An aspartate on one of the target's helices lay where both chains of the antibody met it, taking a hydrogen bond from the heavy chain and a salt bridge from the light. The target was the bacterial UPF0235 protein HUU25_00605, possibly a single domain of it, and the binder was an antibody Fv.

Target: MGRLLIHVQPRAKRDEIVGWCGERLKVRLTAPPVDNAANEALIRFLAAELGVSRADIEIRQGLTSRDKTAEIEGVNAALLRDRIRG

Starting design: VH: QVQLVQSGAEVKKPGSSVKVSCKASGGTLKKSSISWVRQAPGQGLEWMGGIYVVLGVANYAQKFQGRVTITADESTSTAYMELSSLRSEDTAVYYCARHTFPSYPSSDDPDEEEEIWGQGTTVTVSS VL: QSALTQPASVSASPGQSITISCTGTSSDGVRIRGVSWYQQHPGKAPKLLIFDNNKRESGVSHRFSGSKSGNTASLTISGLQAEDEADYYCSSRPSDGGQVFGTGTKVTVL

The predicted pose of the binder on its target:
Amino acid sequence: MGRLLIHVQPRAKRDEIVGWCGERLKVRLTAPPVDNAANEALIRFLAAELGVSRADIEIRQGLTSRDKTAEIEGVNAALLRDRIRG
Amino acid sequence: QVQLVQSGAEVKKPGSSVKVSCKASGGTLKKSSISWVRQAPGQGLEWMGGIYVVLGVANYAQKFQGRVTITADESTSTAYMELSSLRSEDTAVYYCARHTFPSYPSSDDPDEEEEIWGQGTTVTVSS
Amino acid sequence: QSALTQPASVSASPGQSITISCTGTSSDGVRIRGVSWYQQHPGKAPKLLIFDNNKRESGVSHRFSGSKSGNTASLTISGLQAEDEADYYCSSRPSDGGQVFGTGTKVTVL
């Protein structure tokens, strides 16, 4: 089971995947940088963009940090580089 | 309107394989996952596996591990389920379902779930 | 392996309310999350009624409601009508991945 490394930019004009910076997926969110709001917005955005149930997504690390680790059931993040484009 | 159109009914001998297709007509498989669910005569629903289409990752129920392969081709908007080493107890209707999880943050109930089912494909395995 | 147990059948007269339970049992510590409910008429594909425990799918009658407490989810059908006679399944996504369906409940309208 792999983990998705993410860097979040809050207070953006729209929710979007920016692209990869090293092993981190850069994501812009409109949500404010309040920890629970940012984490919930990230889960909603990932579920919508990746077609994954919100129930299958959990933020494992970085609950109070812009650098977060998400776990998606059955996903190996090392193989996702070419599947997700910004 | 998006519809999932499945391939037609099949009659198979034990030990053979079947590959069922599931095409999104009037839409795409982008930003979705596809589940495969079967139902033997008079029985309940049984999840076989699914694929996160964007991610290209398939997951299988333990019961079918090693016998089932699920794939998706975004360019043709078609998902496939192949079941090998067929037995008589594999006689069932096989359904595909497409799942999306859009969100509307400005509403009081921002989370949505959209789900479309194919018409089902009857597979009969007889000796 | 995770399992979702439902009563085999429930019956009531038109206009009454019924409740169908869905209870998770798991030796792996898997718990019910994001419970969905499906209606299936004979010969038809299942139809999603409820997702995320209590959220109604678009176009589904307000007579259908969902709830969850602990490891038990419930579907309530109020104002029972003849067209509600069908099989009903709960479904959840266990923490070890995938999807699981409940054992199914046949609802009979007397």

All structures and binding effects described here came from computation, not measurement. Heavy- and light-chain residues carry the prefixes H: and L:, while target residues, such as that aspartate, Asp56, carry none. Numbering runs sequentially along each chain and follows no antibody scheme. Each mutant was built from and compared with the reference, the best design up to that point.

## Mutant 1: H:F101I

In this binder, H:F101I reduced predicted binding. H:Phe101, in CDR-H3, had lain against Ala47, Gly51, Val52 and Ser53. Isoleucine kept Ala47 but shifted toward Arg44, Ala48 and Arg54. Despite new packing elsewhere, the salt bridges from H:Asp111 to Arg44 and L:Asp52 to Arg54 disappeared. A flat ring probably covered this patch of small residues better than a branched chain.

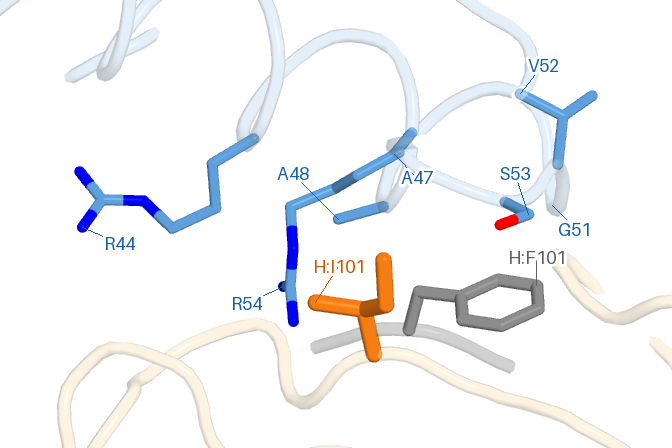
H:F101I near target Ala47, Gly51, Val52 and Ser53, with the old side chain gray, the new one orange and target residues blue. Only one of the repeated predictions is pictured each time, with dashes for its possible hydrogen bonds; the text counts only contacts that most of the models share.

## Mutant 2: H:F101Y/H:D109Y/H:D111Y

With H:F101Y/H:D109Y/H:D111Y, predicted binding improved. H:Tyr101 preserved the phenylalanine's packing. H:Tyr109, like the aspartate before it, made no lasting contact, and H:Tyr111 gave up the packing on Arg44 and Arg54 and the Arg44 salt bridge. These contacts did not explain the gain, and no single CDR-H3 replacement could be credited. This mutant became the reference.

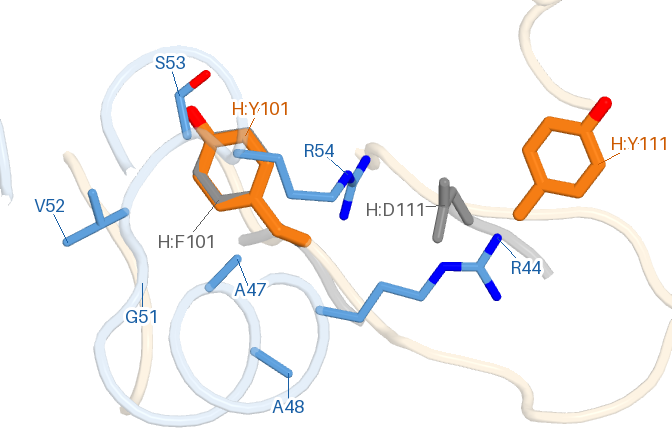
H:F101Y/H:D111Y beside target Arg44, Ala47, Ser53 and Arg54.

## Mutant 3: H:V53G

The binder carrying H:V53G fell far below the reference in predicted binding. H:Val53, in CDR-H2, had hydrogen-bonded to Arg83 through its backbone, and the mutant could not be placed reliably on the target. Glycine has the same backbone groups but much more freedom, so valine may have held the loop in shape.

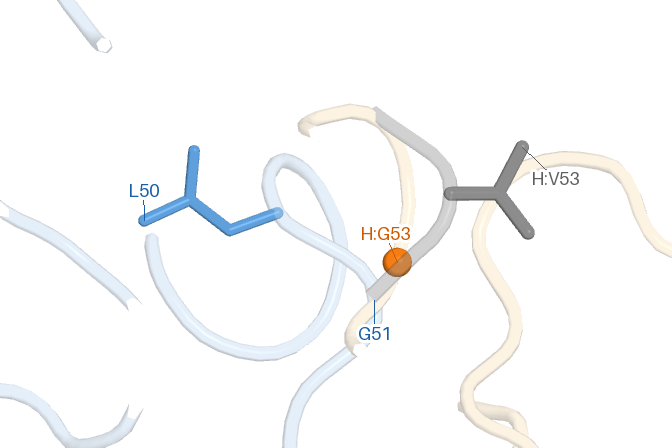
H:V53G near target Leu50 and Gly51.

## Mutant 4: H:V53N/H:V54I/L:R93I

Computed affinity after H:V53N/H:V54I/L:R93I decreased sharply. Both valines had made backbone hydrogen bonds to Arg83, H:Val54 had also touched Leu50, and L:Arg93 in CDR-L3 had paired with Asp56. Isoleucine could not supply that charge, but with several changes and no trustworthy pose, the cause remained open.

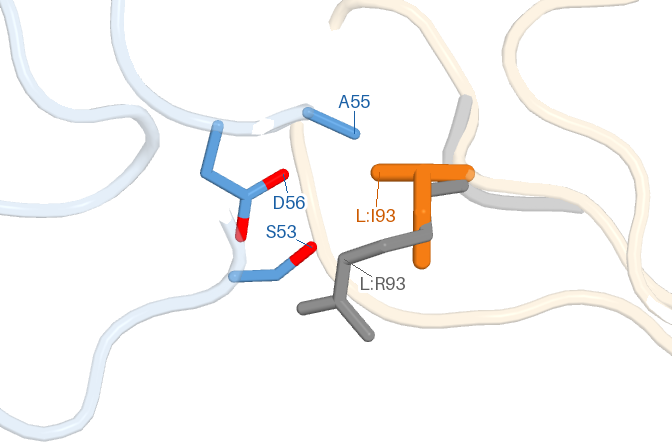
L:R93I, laid onto the earlier pose, with target Ser53, Ala55 and Asp56.

## Mutant 5: H:L55Q

H:L55Q was predicted to make the antibody bind worse. H:Leu55, in CDR-H2, had rested on Val75 and Leu80, with its backbone hydrogen-bonded to Arg83. Glutamine retained only Val75. Neighboring residues gained packing around Glu73 and Gly74, while L:Arg93 left Ser53. A polar amide was probably a poor partner for this hydrophobic patch.

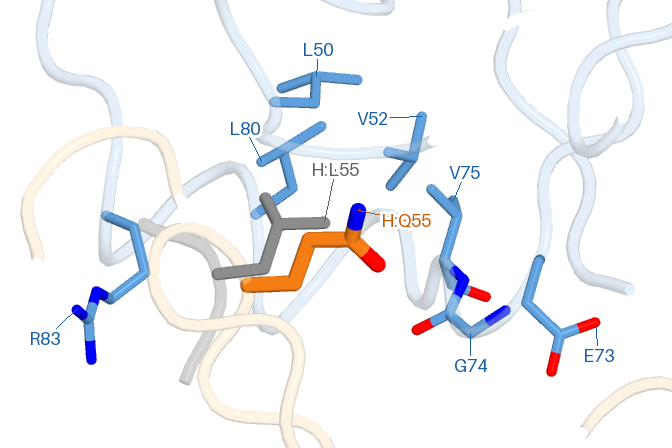
H:L55Q among target Val75, Leu80 and Arg83.

## Mutant 6: H:S103T/L:R33Y/L:R93F

In this binder, H:S103T/L:R33Y/L:R93F greatly reduced predicted binding. H:Ser103 had touched Arg44. L:Arg33, in CDR-L1, had hydrogen-bonded to the Ala55 backbone and, like L:Arg93, formed a salt bridge with Asp56. No dependable pose emerged. Removing the positive charges around Asp56 was a plausible cause, although the replacements were not separated here.

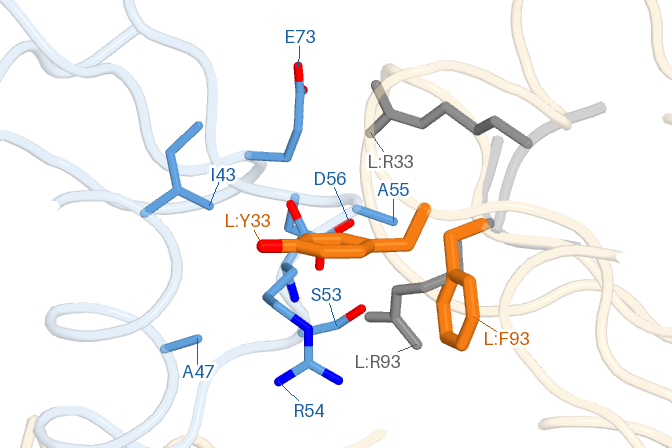
L:R33Y/L:R93F, laid onto the earlier pose, with target Ser53, Ala55, Asp56 and Glu73.

## Mutant 7: H:L55W

With H:L55W, modelled binding deteriorated severely. Tryptophan kept the leucine's Val75 and Leu80 contacts, spread onto Leu50, Leu79 and Arg83, and hydrogen-bonded to the Leu50 backbone. H:Asn59 also reached Glu73. Yet the backbone hydrogen bond from this position to Arg83 was lost, as with glutamine. The large ring may have displaced the loop: more contact did not mean a better fit.

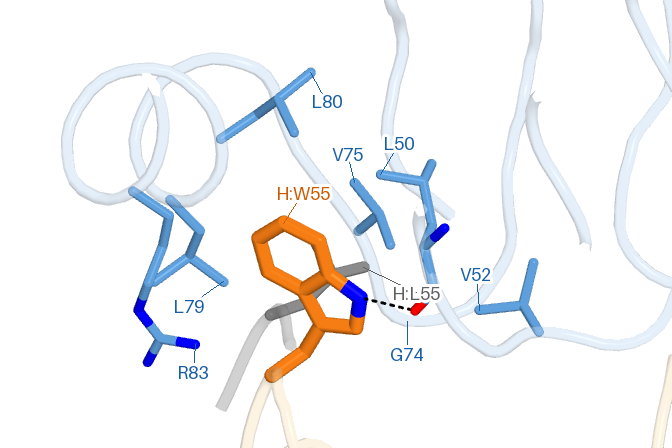
H:L55W among target Leu50, Val75, Leu79, Leu80 and Arg83.

## Mutant 8: L:R93M

The binder carrying L:R93M was predicted to underperform the reference by a wide margin. Arginine had lain along Ser53, Ala55 and Asp56 and formed a salt bridge with the last. Methionine only grazed them. Since it is also long and flexible, the result suggested that the charged guanidinium group mattered more than reach.

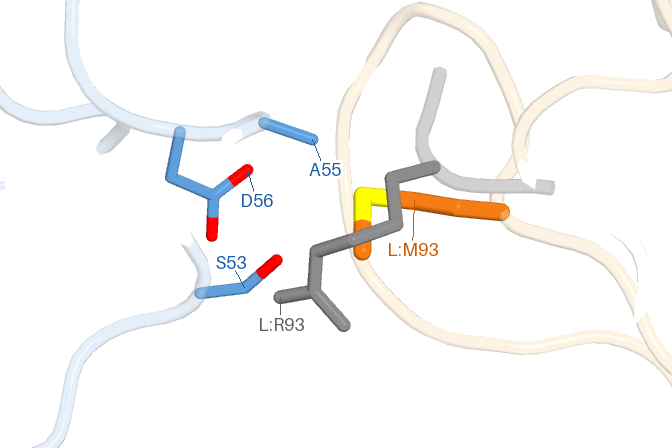
L:R93M facing target Ser53, Ala55 and Asp56.

## Mutant 9: L:R93F

Predicted affinity after L:R93F decreased steeply. Phenylalanine packed against Ala55 alone, giving up Ser53 and the Asp56 salt bridge. Like methionine, it offered nothing to a carboxylate. This replacement from mutant 6 was therefore enough to cause a large computed loss by itself.

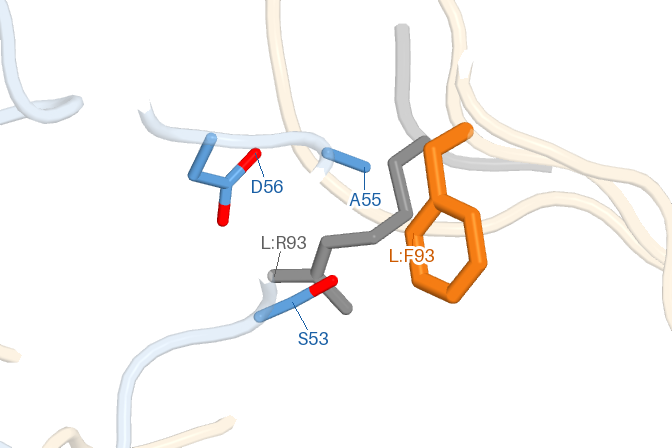
L:R93F facing target Ser53, Ala55 and Asp56.

## Mutant 10: L:G97N

L:G97N made no clear difference to predicted binding. L:Gly97, in CDR-L3, had brushed Glu73, and asparagine brushed Glu73 and Gly74 without forming a hydrogen bond. This edge position apparently had room for an amide but little use for it. The reference was retained.

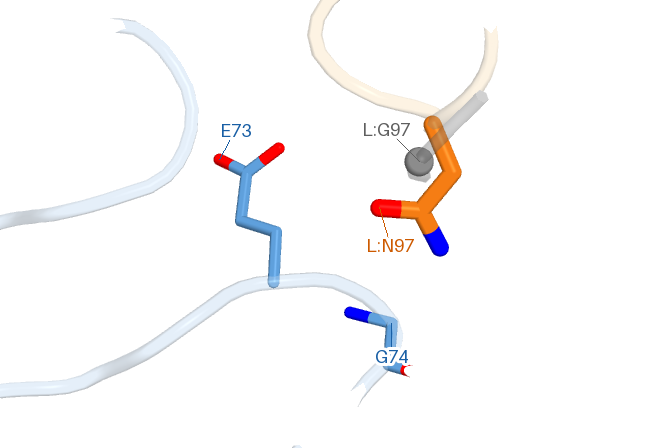
L:G97N near target Glu73 and Gly74.

## Mutant 11: L:F51E

In this binder, L:F51E reduced computed binding. Framework residue L:Phe51 had scarcely met Arg54, whereas glutamate formed a salt bridge with it, and H:Leu55 gained packing on Arg83. The contacts did not account for the loss. Possibly the ring had supported nearby loops, or another acid beside L:Asp52, already paired with Arg54, was unfavorable.

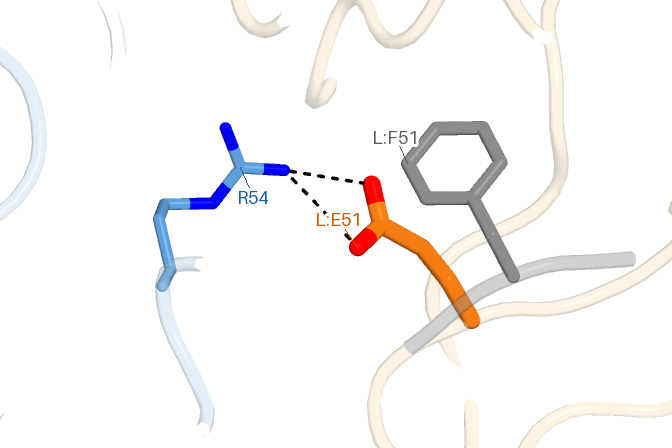
L:F51E beside target Arg54.

## Mutant 12: H:E113L

With H:E113L, predicted binding deteriorated. H:Glu113, in CDR-H3, had only skimmed Arg54. Leucine made no persistent contact, and H:Ser103 lost its packing on Arg44. The glutamate may have helped through longer-range attraction to the arginine, or by maintaining the loop's shape.

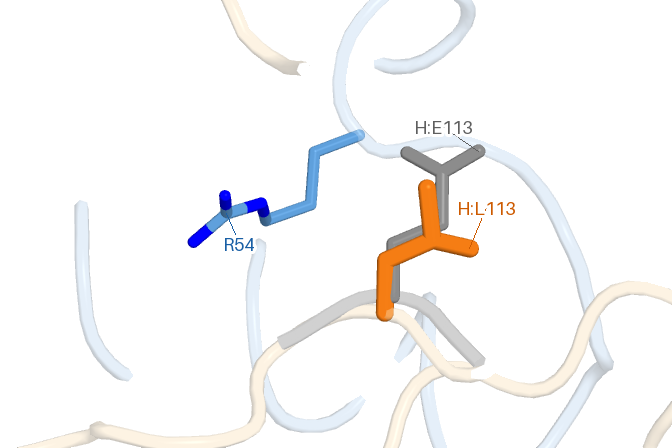
H:E113L near target Arg54.

## Mutant 13: L:D96G

The binder carrying L:D96G outperformed the reference in predicted binding. L:Asp96, in CDR-L3, had made only glancing contact with Glu73, another acid. Glycine hydrogen-bonded to Glu73 through its backbone, and L:Arg33 gained a salt bridge to the same residue. Removing the side chain probably relieved charge repulsion and let Glu73 approach. This mutant became the reference.

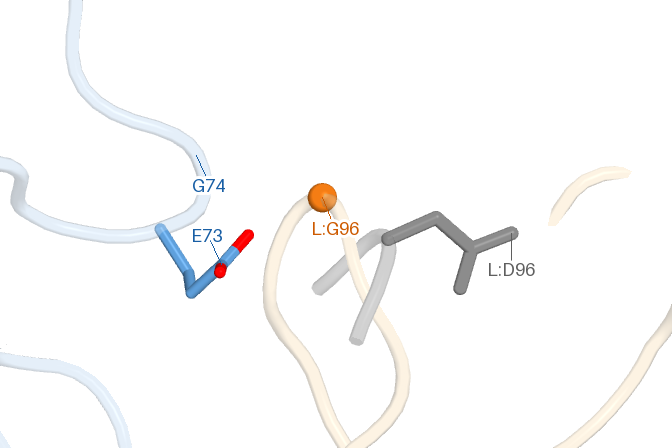
L:D96G beside target Glu73 and Gly74.

## Mutant 14: H:G56D

Modelled affinity after H:G56D was essentially maintained. In CDR-H2, glycine and aspartate alike stayed at the fringe of Arg83, and no salt bridge formed. An opposite charge nearby evidently offered little without the geometry to pair. The replacement was not kept.

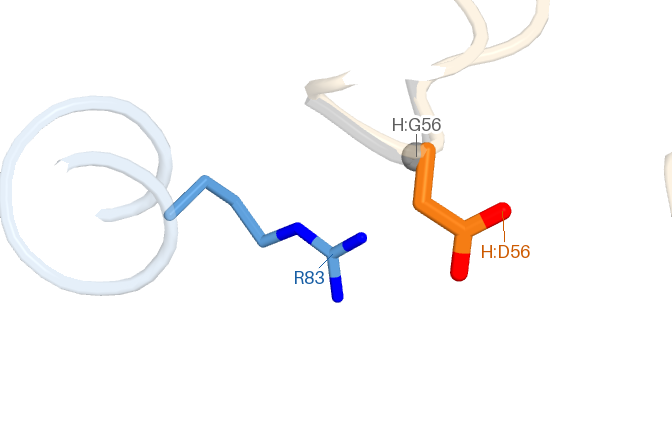
H:G56D near target Arg83.

## Mutant 15: H:S33T

H:S33T left the antibody binding about as well in the predictions. H:Ser33, in CDR-H1, had hardly touched Gly51. Threonine hydrogen-bonded to the Gly51 backbone through both main chain and side chain, and H:Tyr52 gained a bond to the Glu73 backbone. Such bonds may merely have replaced bonds to water. The reference stood.

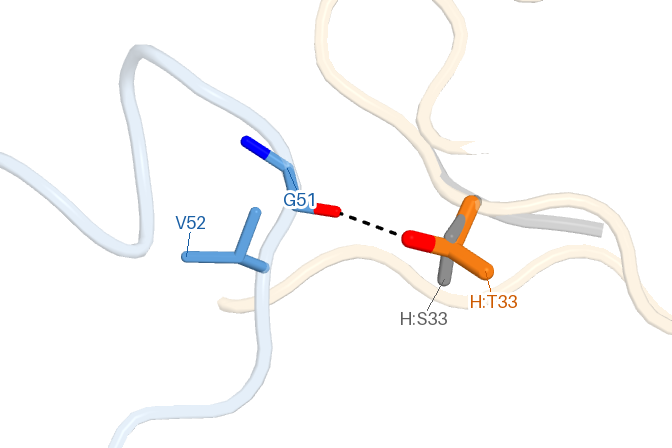
H:S33T beside target Gly51 and Val52.

## Mutant 16: L:G96I

In this binder, L:G96I reduced predicted binding. Isoleucine packed on Glu73 in place of glycine's backbone hydrogen bond, and both L:Arg33 and L:Arg93 lost their salt bridges to Asp56. Since glycine had also done better than aspartate, the position seemed to favor having no side chain, with bulk disturbing the neighboring charge pairs.

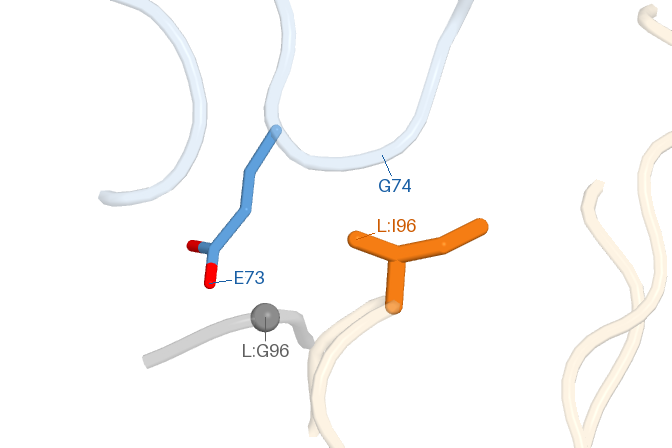
L:G96I near target Glu73 and Gly74, with the old binder laid onto the new pose.

## Mutant 17: H:S103Y/L:R33F/L:G96I

With H:S103Y/L:R33F/L:G96I, computed binding deteriorated markedly. H:Tyr103 extended beyond serine's Arg44 contact to Phe45, Ala48 and Asp15, hydrogen-bonding to the last. However, L:Phe33 merely packed on Ala55, without the arginine's salt bridges to Asp56 and Glu73. L:Ile96 lost hold of Glu73, and L:Arg93 left Ser53 and Asp56. The broken polar network probably outweighed the new packing, though only L:G96I had been tested alone.

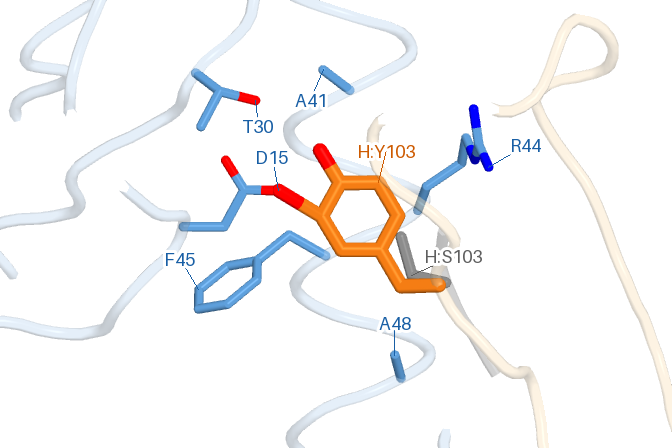
H:S103Y with target Asp15, Arg44, Phe45 and Ala48.

## Mutant 18: H:S33T/H:S103A/L:G34A

The binder carrying H:S33T/H:S103A/L:G34A roughly matched the reference in predicted binding. H:Thr33 again bonded to Gly51, H:Ala103 touched Arg44 as serine had, and L:Ala34, like glycine, only brushed Ala55. H:Tyr52 exchanged its Asp56 hydrogen bond for one to the Glu73 backbone, while L:Arg33 lost its Glu73 salt bridge. Gains and losses may have cancelled, and the replacements were not kept.

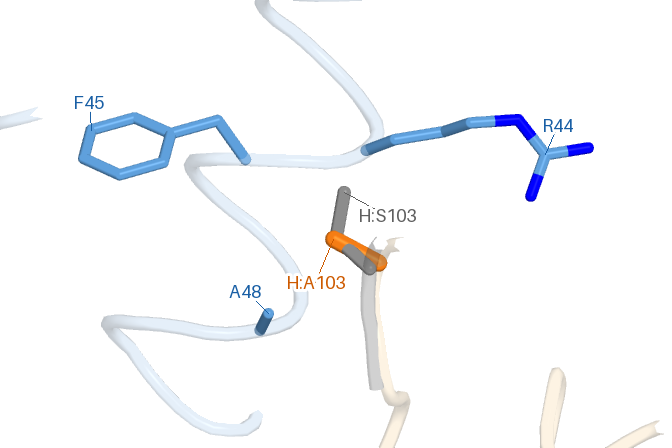
H:S103A near target Arg44, Phe45 and Ala48.

## The design and its target

The best design was mutant 13, carrying H:F101Y/H:D109Y/H:D111Y/L:D96G. It was predicted to bind far better than the starting design, with a confidently modelled interface.

Final design: VH: QVQLVQSGAEVKKPGSSVKVSCKASGGTLKKSSISWVRQAPGQGLEWMGGIYVVLGVANYAQKFQGRVTITADESTSTAYMELSSLRSEDTAVYYCARHTYPSYPSSDYPYEEEEIWGQGTTVTVSS VL: QSALTQPASVSASPGQSITISCTGTSSDGVRIRGVSWYQQHPGKAPKLLIFDNNKRESGVSHRFSGSKSGNTASLTISGLQAEDEADYYCSSRPSGGGQVFGTGTKVTVL

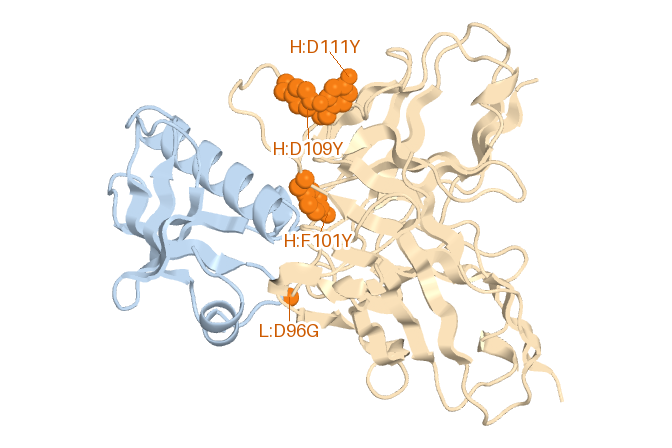
The whole final complex, with the target pale blue, the binder pale orange and side chains that differ from the start as orange spheres.

The predictions favored positive charge against the target's acidic patch: L:Arg93 on Asp56, and L:Arg33 reaching both Asp56 and Glu73. The evidence was strongest for L:Arg93, which was replaced on its own. Beside them, L:Gly96 let the backbone meet Glu73.

On the heavy chain, they favored an aromatic ring at H:101 over Ala47 and Gly51 to Ser53, leucine at H:55 against Val75 and Leu80, and valine over glycine at H:53, with the CDR-H2 backbone bonded to Arg83. H:Lys31 on Glu49, H:Tyr52 on Val52, Asp56 and Val75, and L:Asp52 on Arg54 also supported the modelled interface, but were never varied.

The predictions disfavored hydrophobic substitutes for L:Arg93, acid or bulk at L:96, and a polar or oversized residue at H:55. They also favored leaving L:Phe51 and H:Glu113 in place, despite their faint contacts. Added contacts counted for little by themselves, especially when they came at the expense of the bonds to Asp56 or Arg83.